# Replacements in a nanobody against a NusG-like domain

The target was a NusG-like N-terminal domain-containing protein from Flavobacteriales.

Target sequence: MSPKNITASWLVLYVKRQNEKKVQERLEALGITCYLPTITVVRQWSDRKKKLQIPAVSGVVFVQLTPEDKHIVFDVPGVVRYLFMDGAVAQVPHHEIETMQAHLAGKGQIDQTKYQKGAEIFLPAFDATGIISKISAHHFWVQLPDSGLTVCLRAA

Starting nanobody: QVQLVESGGGLVQAGGSLRLSCAASGFTSDRYRMYWYRQAPGKEREWVAAILGSIGYIRYADSVKGRFTISRDNAKNTVYLQMNSLKPEDTAVYYCNVKIQEGPLYPYEYWGQGTQVTVSA

Here is the predicted structure of the unmutated complex.
């Protein structure tokens, strides 16, 4: 029989906050390819600074599954639900995942001094325009209106 | 080249047992997702059982729980479906299916040719 490639699409899986890495590891043990986008933050730790990796998209893990397999994730503790758009499970093209990876590696940082809460901003990593919902010294948060996702990105 | 060959089908009386095998070749990882599906005449293909990933996590459809047992032998790259207490409604062509990711971009899906199971009243 000739092999058939599965169309590479990514689904958006909501997970319990602070469980993103554990869920990713559990899903990978089932043979499911996952992507957990992270950013590096610096926190004061007693009398020194410590670098930490936190999720760039709050409570989200991206999974590479066909729609007929979408239910297998619910056997994993910490999984909540899929993101739906227009009555169907939301799908993210593979190239948008690759773009996100490149931007989170420090490419294409955004100058936050040009933006304020409520402003629209195009996010190349997501091929989407969103609304800035929160700004901090080193990060800003963008809500993507079509998906309802909130994305945390590094500020310049 | 991934190939899947099912065997073990046949004719059996209700209440009887059969053991299906799916011999896989062309991959070297136990990180795959292996499924059994079945399709009765005039019906859509339905999922039956799965053995998933390196940990071998097992799932069954409700209609077969307690009667069917999936297992695998990683040394032989073979997955088995032990079918006990067979009923006429289990009559179908049984297909082995595997999903694996060998490259960076696309998972691959492979189907066997199927093996007929017929359960007589």
């Amino acid at each position: 029989m000739s092999p058939k490639n599965i169309t590479a699409s990514w689904l958006v899986l909501y997970v319990k906050r602070q469980n993103e890495k554990k869920v990713q590891e559990r899903l990978e043990a089932l043979g499911i390819t996952c992507y957990l986008p992270t950013i590096t933050v610096v926190r004061q730790w007693s009398d020194r600074k410590k670098k930490l990796q936190i999720p760039a998209v709050s409570g989200v893990v991206f999974v590479q599954l066909t729609p007929e397999d979408k239910h297998i994730v619910f056997d994993v503790p910490g999984v909540v639900r899929y993101l739906f758009m227009d009555g169907a499970v939301a799908q993210v093209p593979h190239h948008e995942i690759e773009t996100m990876q490149a931007h989170l590696a420090g490419k294409g940082q955004i100058d936050q001094t040009k933006y304020q809460k409520g402003a629209e901003i195009f996010l190349p990593a997501f091929d989407a325009t969103g609304i800035i919902s929160k700004i901090s010294a080193h990060h800003f948060w963008v809500q993507l209106p079509d998906s309802g996702l909130t994305v945390c990105l590094r500020a310049a | 080249q991934v190939q899947l060959v099912e065997s073990g089908g046949g004719l059996v009386q209700a209440g009887g047992s059969l053991r299906l095998s799916c011999a896989a070749s062309g991959f070297t990882s136990d990180r795959y997702r292996m499924y059994w599906y079945r399709q009765a005449p005039g019906k859509e293909r339905e999922w039956v059982a799965a053995i998933l990933g390196s940990i071998g996590y097992i799932r069954y459809a409700d209609s077969v729980k307690g009667r069917f047992t999936i297992s695998r032998d990683n040394a032989k790259n073979t997955v088995y479906l032990q079918m006990n207490s067979l009923k006429p409604e289990d009559t179908a062509v049984y297909y082995c299916n595997v999903k694996i990711q060998e490259g960076p971009l696309y998972p691959y899906e492979y189907w066997g040719q199927g093996t007929q199971v017929t359960v007589s009243a």

Residues are numbered sequentially along each chain, without an antibody numbering scheme. All structures and binding effects described here came from computation rather than measurement.

The starting nanobody engaged the target with all three binding loops. In CDR1, R33 lay against target residues L30 to I32 and formed a salt bridge with target D69, as did K99 of CDR3. CDR2 covered the helical target residues A29 and L30, while its R59 paired with target D75. CDR3 reached target T33, Q64, H94 and the N-terminal segment. Each variant was made from, and compared with, the best design so far, called the parent.

## R31N

Under R31N, interaction with the target was predicted to be favoured. The CDR1 arginine had only grazed target E28 and G31, whereas asparagine hydrogen-bonded to the backbone of both. A short amide probably suited these exposed backbone groups better than a long, flexible side chain. Binder P107 also gained contact with target T33. This variant became the parent.

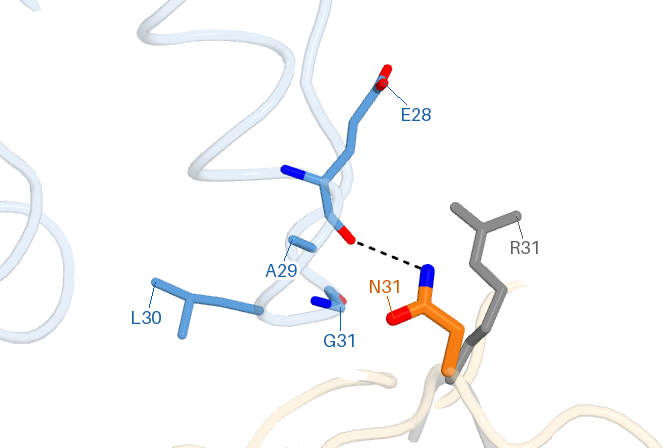
R31N beside target E28 to G31, with the old side chain in gray, the new one in orange and target residues in blue. Dashes in these pictures mark polar contacts in a single prediction; a bond that most other predictions lack is treated as absent in the text.

## I55V

I55V had no clear effect on predicted binding. In CDR2, isoleucine had rested on target A29 and L30. The shorter valine gave up L30 but kept A29 and made a backbone hydrogen bond to it, perhaps an even trade. The parent was kept.

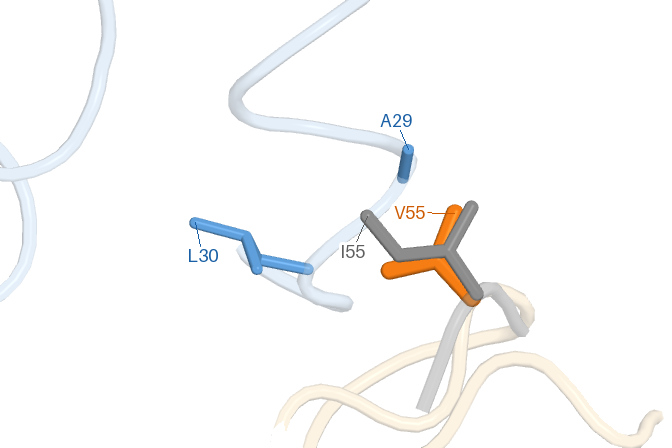
I55V beside target A29 and L30.

## G53N

Relative to the parent, G53N greatly weakened the predicted association. This CDR2 glycine had shared a backbone hydrogen bond with target L30, and with asparagine the complex could not be modelled reliably. Glycine permits close approaches and unusual backbone angles, either of which may have mattered here. The replacement was dropped.

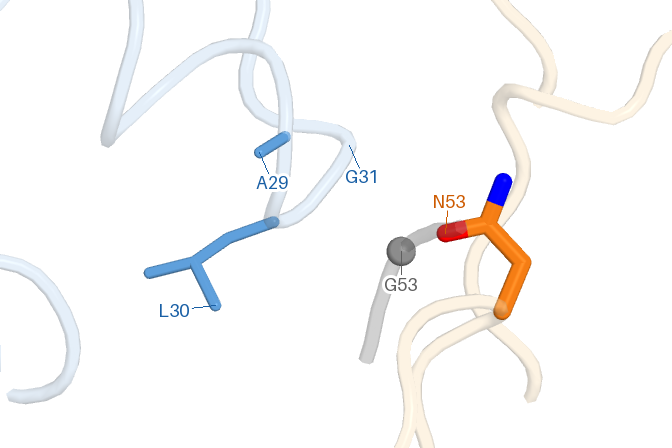
G53N with target A29, L30 and G31.

## N31R and Y106S

N31R with Y106S made the nanobody inferior to the parent in predicted binding. Restoring arginine exchanged the hydrogen bonds to target E28 and G31 for glancing contacts. In CDR3, Y106 had lain against target T7 and H94 and hydrogen-bonded to H94 and E98, while serine made no lasting contact. Since the first replacement undid an earlier gain, the cost of losing the tyrosine remained uncertain. Neither was kept.

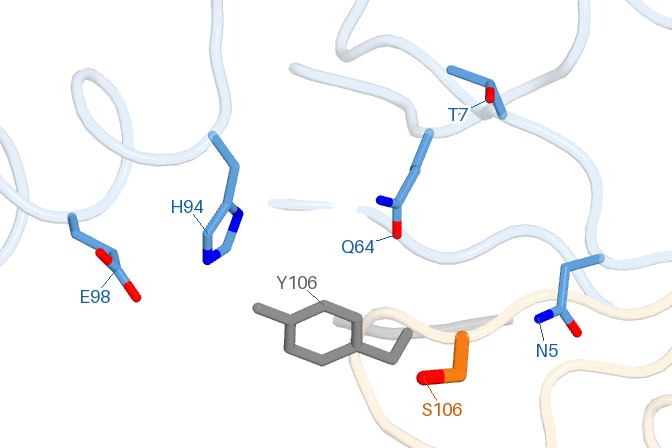
Y106S with target N5, T7, Q64, H94 and E98.

## I55P and Y106S

The variant carrying I55P and Y106S was predicted to bind far less tightly than the parent. No dependable binding arrangement emerged to replace the contacts of I55 with target A29 and L30, or of Y106 with target H94 and E98. Serine had still allowed a modelled complex in the previous variant, so proline may have added harm by constraining the CDR2 backbone. The parent stood.

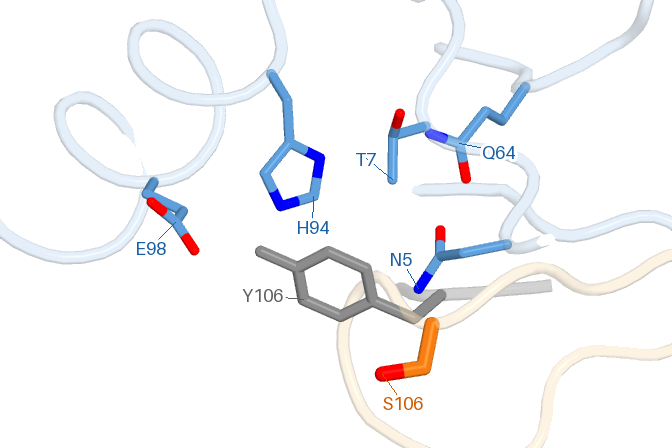
Y106S near target T7, H94 and E98, with the variant laid onto the parent's pose.

## R59N and P107L

Under R59N and P107L, interaction was predicted to be strongly disfavoured. Asparagine, shorter and neutral, lost the salt bridge from CDR2 to target D75. In CDR3, leucine kept proline's contacts with target I6 but lost those with T33 and Q64, and neighbouring Y106 lost its hydrogen bond to target H94. Either replacement could have been responsible, and both were discarded.

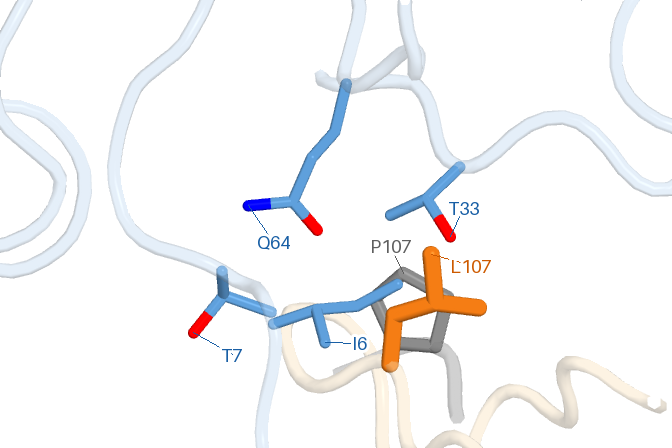
P107L with target I6, T7, T33 and Q64.

## N31Y and R59M

N31Y with R59M sharply weakened predicted binding, and the nanobody could not be placed with confidence. Tyrosine put a bulky ring where asparagine had bonded to the backbone of target E28 and G31. Methionine is long like arginine but has no charge to offer target D75. Both changes were plausible causes, and neither was carried forward.

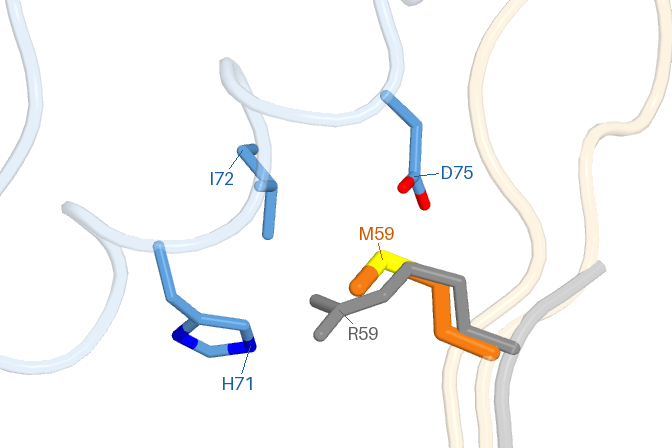
R59M near target H71, I72 and D75.

## S54R and Y57E

Relative to the parent, S54R with Y57E strengthened the predicted association. Arginine kept serine's backbone hydrogen bond to target A29, packed against that residue and formed a salt bridge with target E28. Glutamate retained tyrosine's contact with target L30 and paired with target R26, although it sat near the like charge of D75. Binder N31 also gained a hydrogen bond to E28. Matching CDR2 to the charges on this part of the target probably helped, though the two contributions were not separated. This variant became the parent.

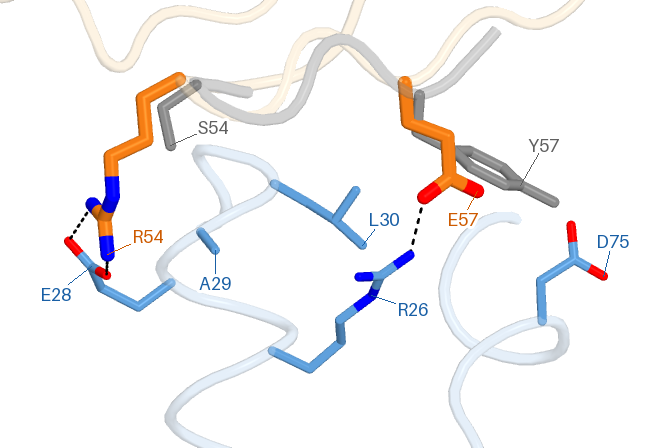
S54R and Y57E with target R26, E28, A29, L30 and D75.

## L52K and K99L

L52K with K99L left the nanobody far inferior in predicted binding, with no reliable model of the complex. The first put a charge where a CDR2 leucine had lightly touched the nonpolar target residues A29 and L30. The second removed a CDR3 salt bridge to target D69. Each could have created a chemical mismatch, and the pair was rejected.

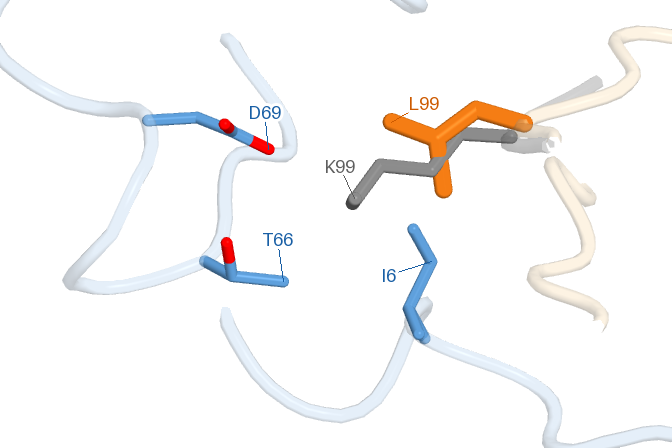
K99L near target I6, T66 and D69, with the variant laid onto the parent's pose.

## G103E

The G103E variant was predicted to bind about as tightly as the parent. Neither glycine nor glutamate held a steady contact from this CDR3 position, so the new charge presumably had little to act on. Binder Y37 lost a contact with target E68 at no evident cost. The parent was unchanged.

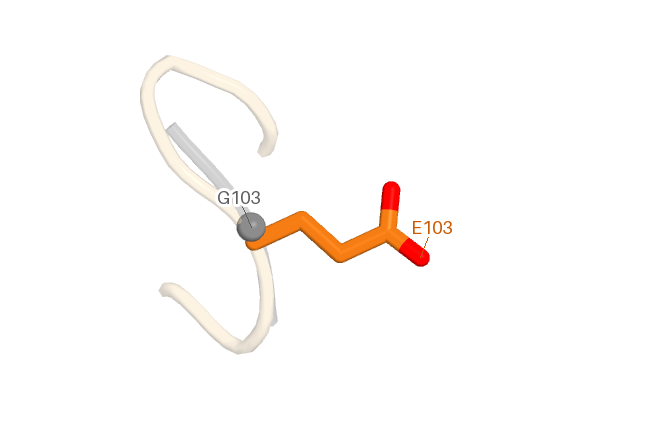
G103E, with no target residue close enough to be drawn.

## G56A and P107T

Under G56A and P107T, interaction was predicted to be favoured. Position 56 in CDR2 made no steady contact before or after. Proline at 107 had rested on target I6, T7, T33 and Q64, with a backbone hydrogen bond to I6. Threonine instead hydrogen-bonded to T33 and Q64, and binder L105 gained contacts with target Y35, Q64 and I97.

A small hydroxyl-bearing side chain plausibly suited these polar neighbours, although alanine may have contributed by shaping CDR2. The gain came despite the loss of the salt bridge from binder R54 to target E28 and of the newer hydrogen bond from binder N31 to that residue. This variant became the parent.

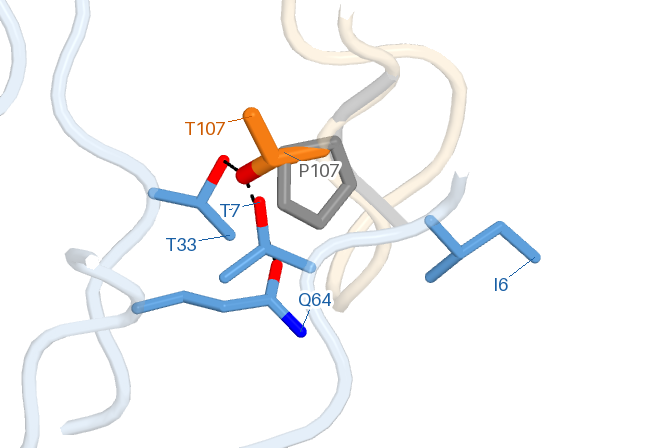
P107T with target I6, T7, T33 and Q64.

## G53A

G53A greatly weakened predicted binding. The backbone hydrogen bond to target L30 disappeared, and alanine found no steady contact. The disturbance spread to CDR1, where N31 lost its bond to target E28, and R33 and Y35 lost their polar links to target D69. Taken with G53N, this suggested that even a methyl group was too much here. Glycine was retained.

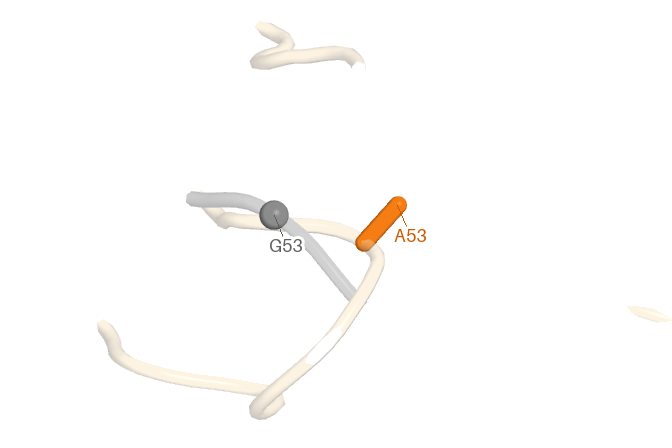
G53A, with the parent laid onto the new pose and no target residue close enough to be drawn.

## Y35W and L52I

Relative to the parent, Y35W with L52I weakened the predicted association. In CDR1, tryptophan still lay against target D69 but lacked tyrosine's hydrogen bond to it. Isoleucine kept leucine's contacts with target L30 and I72, yet neighbouring binder G53 lost its backbone bond to L30. Seemingly conservative replacements may thus have preserved packing while spoiling hydrogen-bond geometry. Both were dropped.

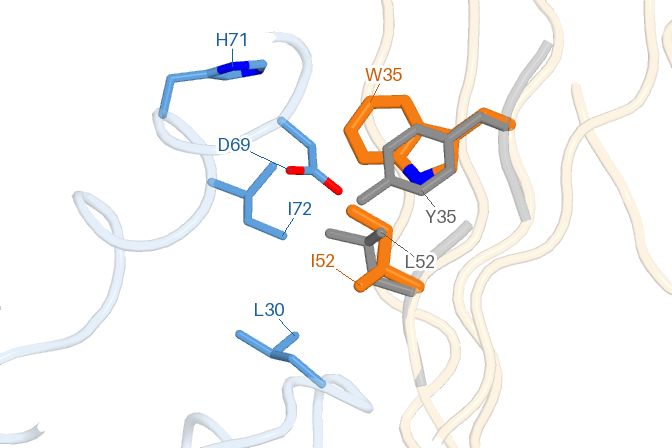
Y35W and L52I with target L30, D69, H71 and I72.

## R33V and G53F

R33V with G53F made the nanobody far inferior in predicted binding, leaving no trustworthy pose. Valine could not reproduce arginine's salt bridge to target D69 or its hydrogen bond to the backbone of target G31. However, phenylalanine occupied a position where smaller side chains had already been very costly, so the result said little about R33 alone. The parent stood.

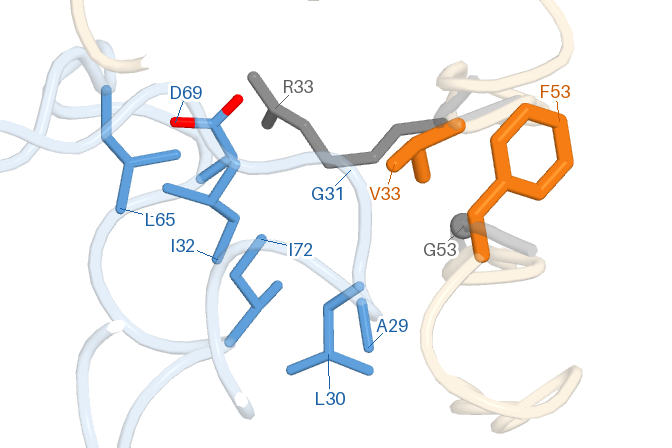
R33V and G53F near target L30, G31, I32 and D69, with the variant laid onto the parent's pose.

## T107Y and Y110H

The variant with T107Y and Y110H was predicted to bind less tightly than the parent. Tyrosine at 107 leaned on target Q64 but lost threonine's hydrogen bonds to T33 and Q64, perhaps because its hydroxyl lay too far out. Further along CDR3, Y110 had rested on target K4, whereas histidine only brushed target M1. Neither replacement was kept.

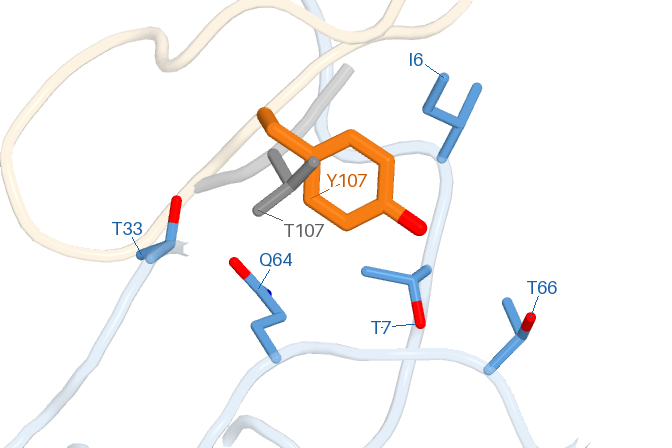
T107Y with target I6, T7, T33, Q64 and T66.

## G103E in the newer parent

Under G103E, the predicted interaction was essentially unaffected. As before, neither residue made a lasting contact with the target. Binder L105 lost its contact with target I97 without a clear penalty, and the parent was retained.

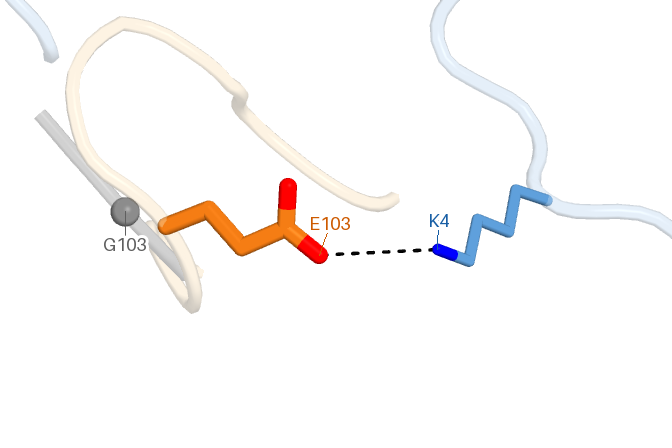
G103E near target K4.

## I58K

I58K had no appreciable effect on predicted binding. Although its CDR2 neighbours E57 and R59 met the target, neither isoleucine nor lysine did so steadily, which probably explained the tolerance for a new charge. It was not carried forward.

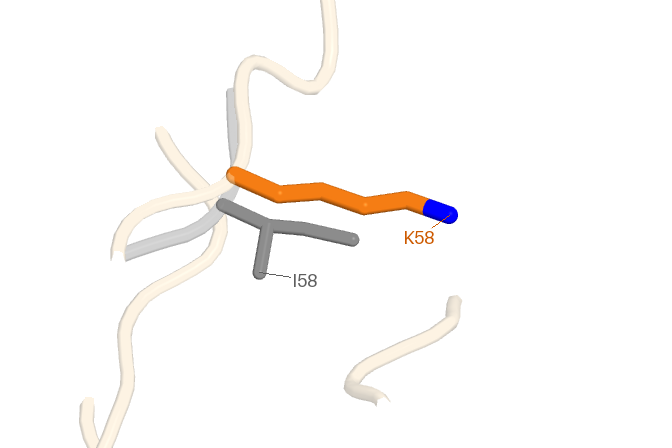
I58K, with no target residue close enough to be drawn.

## R54T and T107P

Relative to the parent, R54T with T107P greatly weakened the predicted association. Threonine at 54 kept the backbone bond to target A29 but lost arginine's packing there. Proline at 107 gave up the hydrogen bonds to target T33 and Q64 and touched A8 instead, while binder L105 lost contact with target I97. Earlier parents had accommodated proline, so these contacts did not fully explain the size of the drop. The pair was discarded.

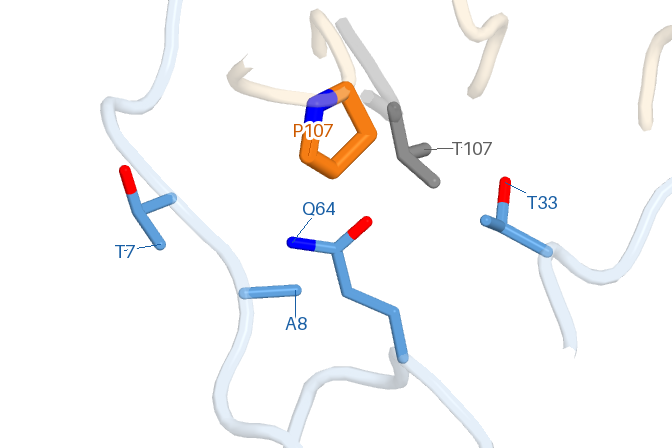
T107P with target T7, A8, T33 and Q64.

## The final design

The best design carried R31N, S54R, G56A, Y57E and P107T. It was predicted to bind far better than the starting nanobody, with moderate confidence in the modelled interface.

Final sequence: QVQLVESGGGLVQAGGSLRLSCAASGFTSDNYRMYWYRQAPGKEREWVAAILGRIAEIRYADSVKGRFTISRDNAKNTVYLQMNSLKPEDTAVYYCNVKIQEGPLYTYEYWGQGTQVTVSA

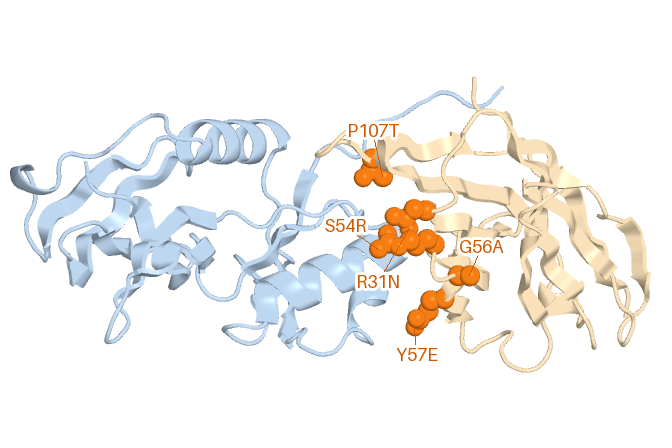
The final complex, with the target in pale blue, the nanobody in pale orange and the side chains that differ from the start as orange spheres.

## What this target wants from a binder

Around target E28 to G31, the predictions favoured a close fit to the backbone, with asparagine at binder position 31 and glycine at 53, the two preferences shown by single replacements. Nonpolar L52 and I55 covered target L30, and valine was tolerated at 55. R54 and E57 were favoured as a pair, though their salt bridges were absent from the final model.

The target's acidic residues appeared to call for positive or hydrogen-bonding partners: binder R33, K99 and Y35 for D69, and binder R59 for D75. In CDR3, the preferred arrangement had a small polar T107 against target T33 and Q64, a nonpolar L105 on target W10, Y35 and I97, and tyrosines at 106 and 110 against target H94 and K4, respectively. These preferences were less certain because they rested on modelled contacts and paired replacements.

The predictions argued most clearly against any side chain at binder position 53. They also discouraged removing the charges facing target D69 and D75, placing proline at 55 or adding bulk at 31 and 107. New charges at 58 and 103 were tolerated but brought no predicted gain.